# Mutations in an antibody Fv against a Streptococcus suis regulatory protein

The target was a regulatory protein from Streptococcus suis, or possibly one domain of it. The site centred on a proline-containing loop and a nearby tyrosine, surrounded by charged side chains.

Target sequence: MNHLIVREHNSLFKIMFQDIFYISTDQENPRILNIITSDHVYRKYGSLKDIEIEAFLTFTRCHRKFLVNLEKVLSIDKQNRKLIFKNKNIRSIECSRRNFKKVEQIWDSI

Starting Fv: VH: EVQLVESGGGLVQPGGSLRLSCAASGFTYSDDEFHWVRQAPGKGLEWVASIFTDIGDSYYADSVKGRFTISADTSKNTAYLQMNSLRAEDTAVYYCARIGDVLYFVYWGQGTLVTVSS VL: DIQMTQSPSSLSASVGDRVTITCRASQSVGDLLAWYQQKPGKAPKLLIYSASSLQSGVPSRFSGSRSGTDFTLTISSLQPEDFATYYCQQNDKYPLTFGQGTKVEIK

This is the structural model for those sequences.
């Protein structure tokens, strides 16, 4: 599987994993996922755990509330544990202390 | 076989405390969320609290915030609802609920009755 | 908070009747709405999820639909076992909220 299906209004969207920068839990419902692409933020009902299992080749858990596509990361701010994306319009995200070493190792190797 | 069993209900005076338990069994998948829903006698359903252990968050209805605490022991596949400063309006059957393959309440326990009365 | 308003509060119907219950959300919840059936002394049972999807093991005479913030549960041909109370529930935002319920009684 290399994509997510997202429903918005009366339309279905096929969102390729390679176009996703990161996926986050929503602030008002942890089972609503915000899917960040260059053009739009899609909302999908689901859990980060299910996406992490299903798409483990593409996404890495960097925080309790974030899955990141490390291929999209330009740089890592080690002082603040922030992942800075290749697209400047995409907000940087924080990596938890627990996950940071794993994230650095994976990012270095890809 | 999937089962949810609530326990810990009973009669308590206003201002008192009770701790409810929800023991889950027969689940082969994650136990990373639990929910409590209550129903006052002759009334409708009211969501009370949820815990999401995978992200470390808990949510509460405004009517119980500051008085109730939801927790879970994932090694025992059990959730708890600590109810403090109980009021007459907390009188209800308390159900434990969990999601299934869909992210909606597929599994429900039998309920445990809490009566708050002088 | 999102208020869920069900109508009617109760209805009387005969076996074989088509029954329609509506639920209105006070703001958009998308398709994140469930319908539950509850019989006296029993826990609720999920019938419909995501506004229109039939839960496994639920008879095909049950269906759900959405028009904007209006949601409808339909029972195409009422059976004796369908006399119960029905609740809608939005699953979009915490606090999760239920409608006040619709009691379906034998005529």
């Amino acid at each position: 599987m290399n994509h997510l299906i997202v429903r918005e209004h009366n339309s279905l969207f096929k969102i390729m994993f390679q176009d996703i920068f990161y996926i986050s839990t929503d602030q008002e419902n942890p089972r609503i996922l915000n899917i960040i692409t260059s053009d739009h933020v899609y909302r999908k009902y689901g859990s980060l755990k299910d996406i992490e299992i299903e798409a483990f080749l593409t996404f890495t858990r960097c925080h309790r509330k974030f899955l990141v596509n490390l291929e999209k990361v330009l740089s890592i701010d080690k002082q603040n544990r922030k992942l800075i994306f290749k697209n400047k319009n995409i907000r940087s995200i924080e990596c938890s202390r627990r996950n940071f070493k794993k994230v650095e190792q994976i990012w270095d190797s890809i | 076989e999937v089962q949810l069993v609530e326990s810990g209900g009973g009669l308590v005076q206003p201002g008192g405390s009770l701790r409810l338990s929800c023991a889950a069994s027969g689940f082969t998948y994650s136990d990373d969320e639990f929910h409590w829903v209550r129903q006052a006698p002759g009334k409708g359903l009211e969501w009370v609290a949820s815990i999401f252990t995978d992200i470390g968050d808990s949510y509460y209805a405004d009517s119980v915030k500051g008085r109730f605490t939801i927790s879970a022991d994932t090694s025992k596949n059990t959730a708890y609802l600590q109810m403090n400063s109980l009021r007459a309006e907390d009188t209800a059957v308390y159900y434990c609920a969990r999601i299934g393959d869909v992210l909606y309440f597929v599994y429900w326990g039998q309920g445990t009755l809490v009566t708050v009365s002088s | 908070d999102i208020q869920m308003t069900q109508s009617p509060s109760s209805l009387s119907a005969s076996v074989g009747d088509r029954v329609t219950i509506t639920c209105r959300a006070s703001q958009s919840v998308g398709d994140l709405l469930a319908w539950y059936q509850q019989k006296p002394g029993k826990a609720p049972k999920l019938l419909i999820y995501s506004a229109s999807s039939l839960q496994s093991g639920v008879p095909s005479r049950f269906s759900g639909s959405r028009s904007g913030t209006d949601f409808t549960l339909t029972i195409s041909s009422l059976q004796p076992e369908d006399f119960a109370t029905y609740y809608c529930q939005q699953n979009d935002k915490y606090p999760l909220t239920f409608g006040q319920g619709t009691k379906v009684e034998i005529k």

All structures and binding effects described here came from computation, and none was measured. Numbering is sequential along each chain. Antibody residues are labelled heavy or light, and all others belong to the target. Each round mutated the parent sequence, meaning the best design up to that point.

## Aromatic contacts at target Tyr45 and Pro30

Round 1 combined heavy Asp32→Ser, heavy Tyr104→Lys and light Asn91→Ile. Heavy Asp32 had grazed Arg31 and Lys49, heavy Tyr104 had rested against Tyr45, and light Asn91 had hydrogen-bonded to Tyr45 and, through its backbone, Asn29. The variant was expected to be a weaker binder. The pose shifted, and neither the lysine nor the isoleucine held Tyr45, a loss that new contacts with Arg64 apparently did not offset.

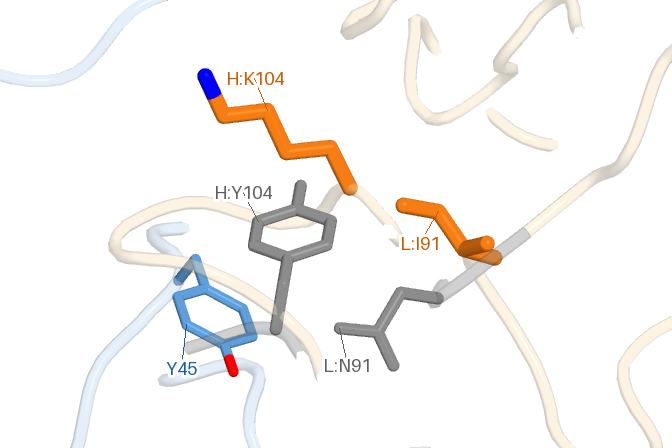
Light Asn91→Ile and heavy Tyr104→Lys beside target Tyr45, with old side chains in gray, new ones in orange and target residues in blue. Only one of the repeated predictions is pictured each time, with dashes for its possible hydrogen bonds; the description keeps to bonds found in a majority of the models.

Round 2 introduced heavy Tyr29→Lys, Phe52→Ala and Tyr59→Gln. The first position had brushed Lys49, while the other two lay against Pro30, with heavy Phe52 also reaching Arg31. A much weaker binder was predicted, with no reliable pose. Removing the rings around Pro30 probably took away important nonpolar packing.

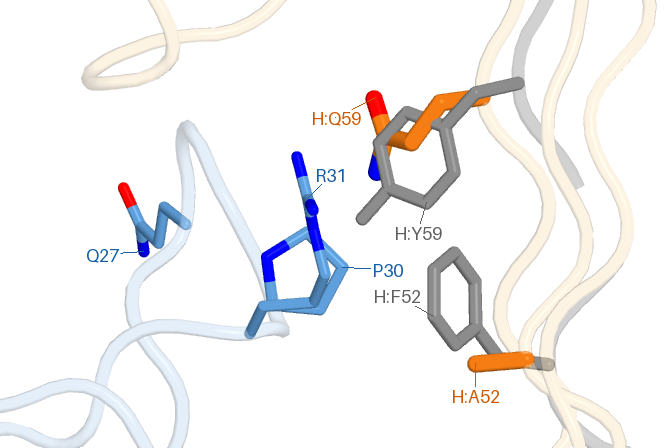
Heavy Tyr59→Gln and Phe52→Ala with target Gln27, Pro30 and Arg31.

In round 3, heavy Ile55→Leu and Tyr59→Trp replaced side chains that both touched Pro30. This design was expected to be a stronger binder and became the parent sequence. Both new residues kept Pro30, while the leucine added Thr25 and the tryptophan added Glu28. A differently branched chain and a larger ring plausibly covered more surface, although their contributions were not separated.

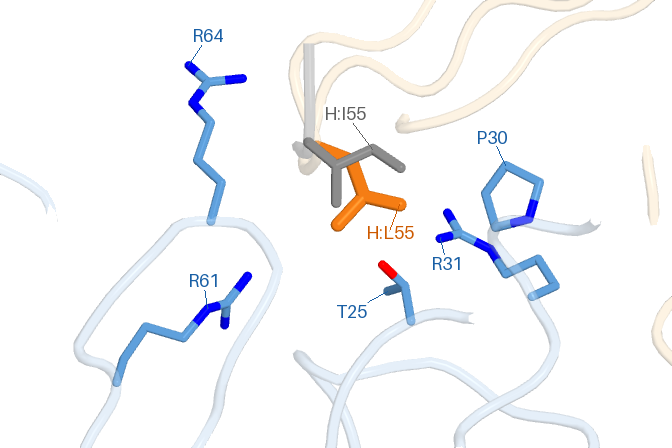
Heavy Ile55→Leu among target Thr25, Pro30, Arg31, Arg61 and Arg64.

## The heavy chain and the target's basic residues

Round 4 tested heavy Glu33→Trp, Thr53→Leu and Asp57→Glu. Heavy Glu33 and Asp57 had formed salt bridges with Arg31 and Lys65, respectively, whereas heavy Thr53 had no lasting contact. The result was expected to bind much more weakly and could not be placed with confidence. Exchanging the acidic partner of Arg31 for a bulky neutral ring was one likely cause.

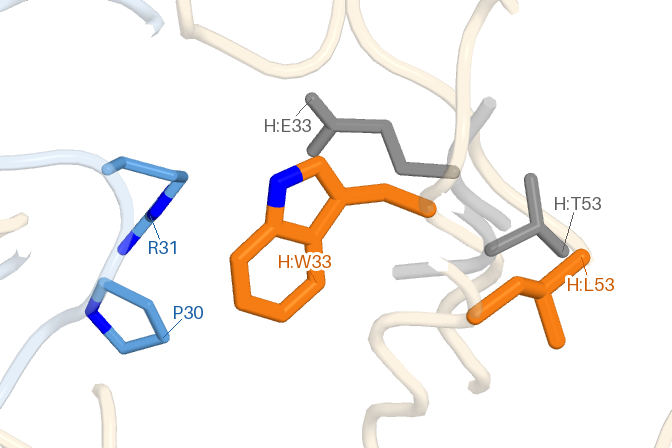
Heavy Glu33→Trp and Thr53→Leu near target Pro30 and Arg31.

Round 5 paired heavy Leu55→Gln, at a residue touching Thr25 and Pro30, with light Leu32→Ile, at one touching Tyr45. The prediction was a stronger binder, and both mutations were carried forward. The glutamine hydrogen-bonded to Thr25 and the Arg64 backbone, and the isoleucine stayed against Tyr45. These polar contacts may have outweighed light Tyr94 losing hold of Glu28 and Pro30, though the isoleucine could also have contributed.

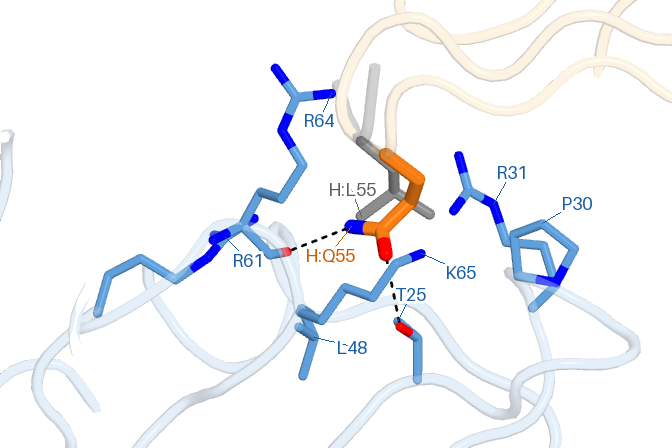
Heavy Leu55→Gln with target residues including Thr25, Pro30 and Arg64.

Heavy Glu33→Lys and Asp54→Asn made up round 6. The glutamate had paired with Arg31, and the aspartate had only skimmed Arg64. A much weaker binder was expected, and no dependable pose emerged. The mutations removed negative charge facing a basic surface, and the lysine probably repelled Arg31.

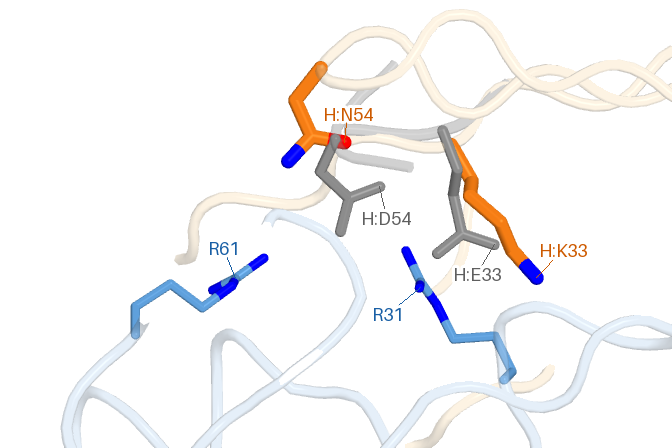
Heavy Asp54→Asn and Glu33→Lys, overlaid on the parent pose, with target Arg31 and Arg61.

Round 7 brought together heavy Gln55→Leu, heavy Ile99→Arg and light Asp92→Asn. The glutamine had bonded to Thr25 and Arg64, the isoleucine had no stable partner, and the aspartate had a salt bridge to Arg43 and a backbone hydrogen bond to Asn29. Expected to be a stronger binder, this variant became the parent sequence.

Heavy Arg99 formed a salt bridge with Asp50, despite lying near the like-charged Arg31. Heavy Leu55 gave up the hydrogen bonds and lay against Thr25 and Pro30, while light Asn92 kept only the Asn29 bond. Elsewhere, heavy Asp54 paired with Arg61, and light Lys93 no longer sat close to Arg43. Better overall charge matching may explain the gain, but no mutation was isolated.

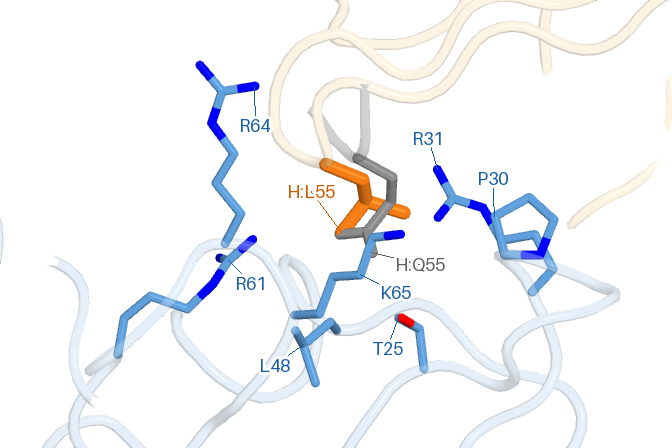
Heavy Gln55→Leu with target residues including Thr25, Pro30, Arg61 and Arg64.

## Both chains around target Pro30, Arg31 and Tyr45

In round 8, heavy Phe52→Met replaced a ring lying on Pro30 and Arg31, and light Tyr94→Arg replaced one on Asn29 and Pro30. The design was expected to be a much weaker binder and had no trustworthy pose. Flexible chains probably fitted the proline less well than flat rings, and the arginine added positive charge near a basic region.

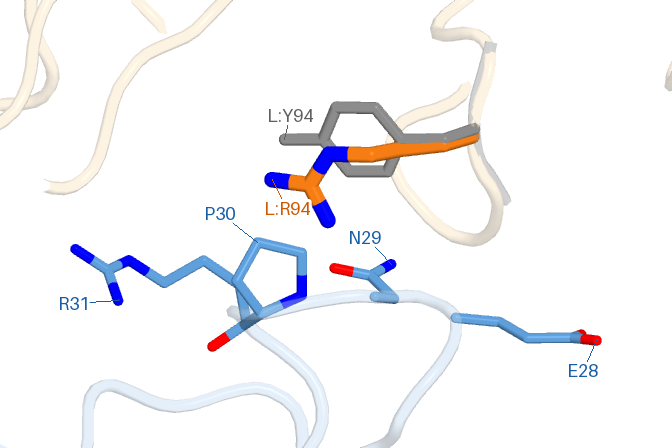
Light Tyr94→Arg, overlaid on the parent pose, with target Glu28, Asn29, Pro30 and Arg31.

Round 9 made heavy Arg99→Leu, at the partner of Asp50, and light Asn91→Pro, at a residue bonded to Asn29 and Tyr45. Much weaker binding was predicted. The leucine leaned on Arg31, and the proline kept the Asn29 backbone bond and touched Tyr45 without hydrogen-bonding to it. Salt bridges to Asp50, Arg31 and Arg61 all disappeared, which likely cost more than the new packing returned.

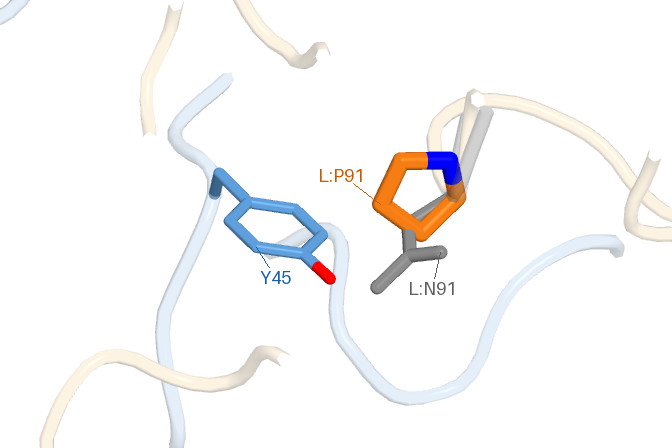
Light Asn91→Pro beside target Tyr45.

Round 10 combined heavy Trp59→Tyr and Leu103→Glu. The tryptophan had covered Glu28 and Pro30, while the leucine had lain across Arg31, Tyr45, Gly46 and Ser47, with a backbone bond to Tyr45. The variant was expected to be a far weaker binder, and its placement was uncertain. Because tyrosine had supported a pose in the starting design, burying a charge at heavy position 103 seemed the greater problem.

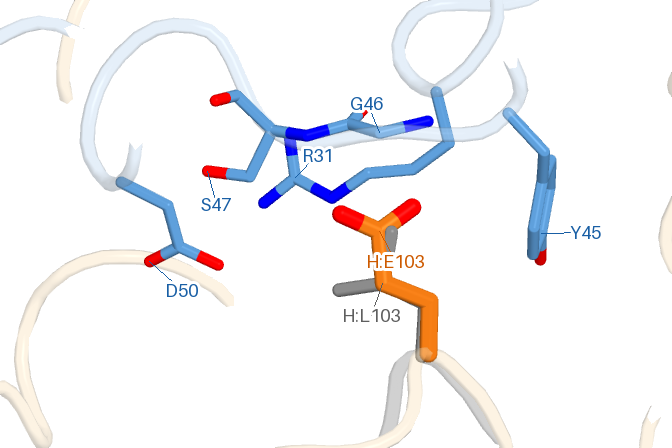
Heavy Leu103→Glu, overlaid on the parent pose, with target Arg31, Tyr45, Gly46, Ser47 and Asp50.

Heavy Glu33→Asn and Asp54→Tyr, in round 11, changed the salt-bridge partners of Arg31 and Arg61. The expectation was a much weaker binder, without a well-defined pose. Neither replacement carried a negative charge, which again suggested that these arginines favored acidic neighbours.

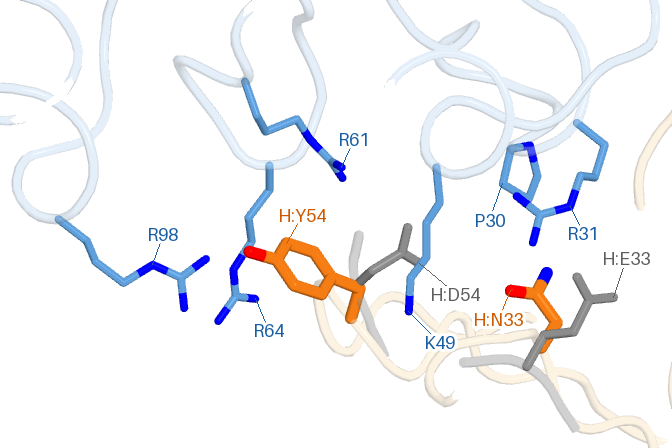
Heavy Asp54→Tyr and Glu33→Asn, overlaid on the parent pose, with target residues including Arg31, Arg61 and Arg64.

Round 12 tested heavy Trp59→His and light Tyr94→Gln. Both original rings had touched Pro30, the tryptophan also reaching Glu28 and the tyrosine Asn29. This pair was expected to give a weaker binder. The histidine retained only Pro30, and the glutamine made just glancing contact with Glu28 and Pro30, so the smaller, more polar residues probably covered the loop less well.

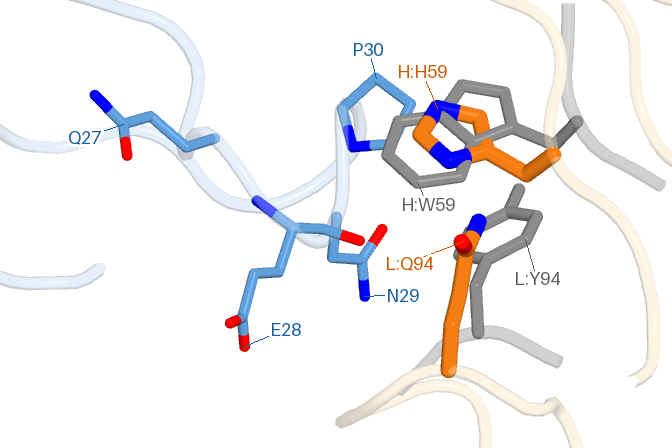
Heavy Trp59→His and light Tyr94→Gln along target Gln27, Glu28, Asn29 and Pro30.

## Light CDR3 beside target Asn29 and Tyr45

Round 13 introduced light Asp31→Tyr, Asn91→Leu and Tyr94→Thr. The aspartate had paired with Arg7, the asparagine had bonded to Asn29 and Tyr45, and the tyrosine had covered Asn29 and Pro30. A weaker binder was predicted. Light Tyr31 touched Arg7 and hydrogen-bonded to Asn10, light Thr94 bonded to the Glu28 backbone, and light Leu91 kept only Asn29. The new bonds apparently did not make up for reduced contact with Tyr45 and Pro30 and lost salt bridges to Arg7 and Arg61.

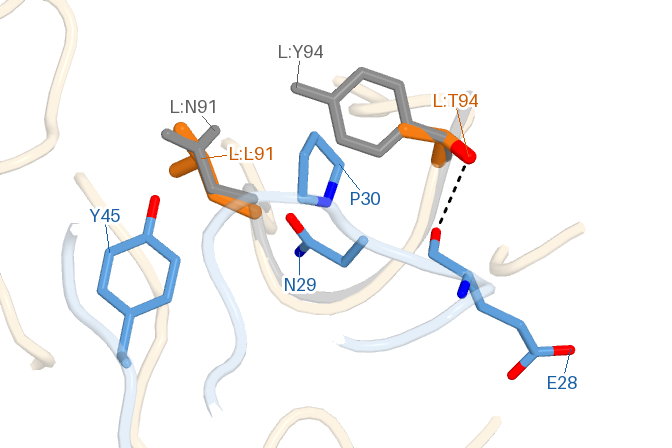
Light Asn91→Leu and Tyr94→Thr with target Glu28, Asn29, Pro30 and Tyr45.

In round 14, light Asn91→Ser and Asn92→Pro altered residues whose backbones bonded to Asn29, the first also holding Tyr45. The variant was expected to be a much weaker binder. It adopted a different pose, with the serine bonded to Asn89 and the proline backbone to that of Lys88. A shorter side chain and a stiffer backbone may have spoiled the original fit.

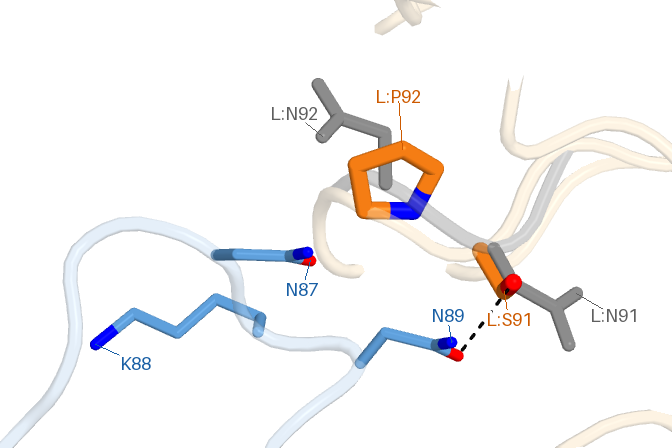
Light Asn91→Ser and Asn92→Pro near target Asn87, Lys88 and Asn89, with the parent overlaid on the variant's pose.

Round 15 paired heavy Leu55→Arg, at the contact with Thr25 and Pro30, with light Asn91→Thr, at the contact with Asn29 and Tyr45. Binding was expected to be weaker. In another altered pose, the arginine lay against Ile84 and Lys88 and bonded to the backbones of Phe85, Asn87 and Ile90, while the threonine scarcely met Asn89. Added positive charge and loss of the amide may both have disfavored the original site.

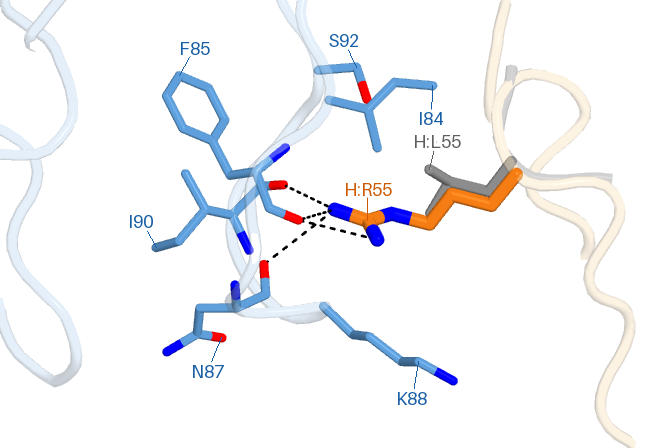
Heavy Leu55→Arg near target Ile84, Phe85, Asn87, Lys88 and Ile90, with the parent overlaid on the variant's pose.

## Heavy CDR3 over target Tyr45 to Ser47

Round 16 combined heavy Asp54→Glu, heavy Leu103→Phe and light Tyr94→Gln. The aspartate had paired with Arg61, the leucine had covered Arg31 and Tyr45 through Ser47, and the tyrosine had touched Asn29 and Pro30. A much weaker binder was expected, and no reliable pose was found. Disturbed packing in both chains was plausible, but there were no contacts to identify the cause.

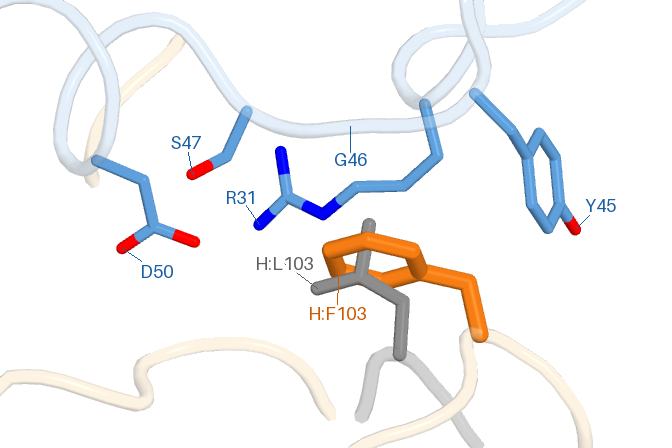
Heavy Leu103→Phe with target Arg31, Tyr45, Gly46, Ser47 and Asp50.

Round 17 joined heavy Ser30→Trp, at a residue just reaching Lys49, to heavy Leu103→Phe, at the contact with Arg31 and Tyr45 through Ser47. This design was expected to be a much weaker binder. The tryptophan found no steady partner, and the phenylalanine kept Arg31, Tyr45 and Gly46 but lost Ser47 and the backbone bond to Tyr45. Heavy Asp54 switched from Arg61 to Arg31, heavy Tyr104 left Tyr45, and light Asp31 lost Arg7. Taken with round 16, this suggested that the ring fitted poorly, although it was never tested alone.

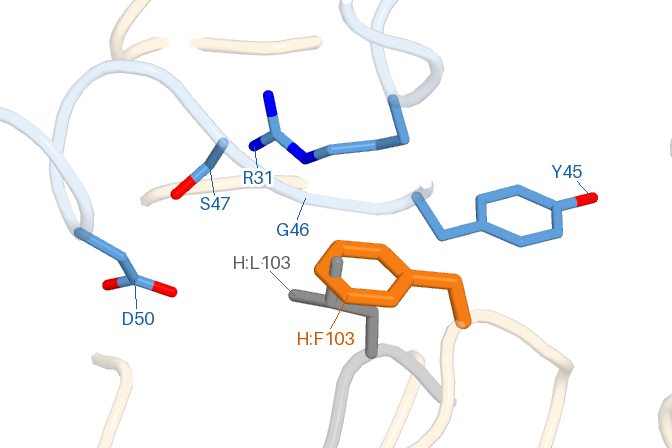
Heavy Leu103→Phe in round 17, beside target Arg31, Tyr45, Gly46, Ser47 and Asp50.

## The interface as a whole

The best design came from round 7 and carried heavy Ile55→Leu, Tyr59→Trp and Ile99→Arg, with light Leu32→Ile and Asp92→Asn. It was expected to be a much stronger binder than the starting Fv, and its interface was modelled with confidence.

Final Fv: VH: EVQLVESGGGLVQPGGSLRLSCAASGFTYSDDEFHWVRQAPGKGLEWVASIFTDLGDSWYADSVKGRFTISADTSKNTAYLQMNSLRAEDTAVYYCARRGDVLYFVYWGQGTLVTVSS VL: DIQMTQSPSSLSASVGDRVTITCRASQSVGDILAWYQQKPGKAPKLLIYSASSLQSGVPSRFSGSRSGTDFTLTISSLQPEDFATYYCQQNNKYPLTFGQGTKVEIK

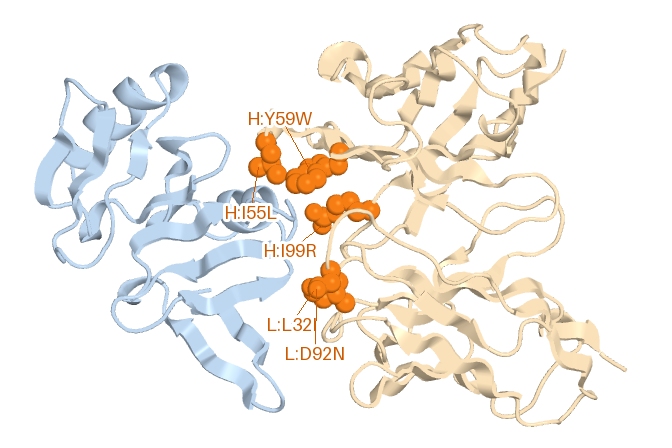
The final complex, with the target in pale blue, the Fv in pale orange and side chains that differ from the start as orange spheres.

Because mutations always came in groups, preferences at single positions remained inferences. The predictions favored aromatic rings around target Pro30, supplied by heavy Phe52, heavy Trp59 and light Tyr94, with leucine or glutamine nearby at heavy position 55. At target Tyr45 they favored aliphatic heavy Leu103 and light Ile32, the ring of heavy Tyr104, and the hydrogen-bonding amide of light Asn91. Around this core they favored complementary charges: heavy Glu33, Asp54 and Asp57 facing target Arg31, Arg61 and Lys65, light Asp31 facing target Arg7, and heavy Arg99 facing target Asp50.

The changes to avoid, by the same predictions, were removing the acid at heavy position 33, shrinking or removing the rings around Pro30, replacing light Asn91, and putting a charged or aromatic side chain at heavy position 103.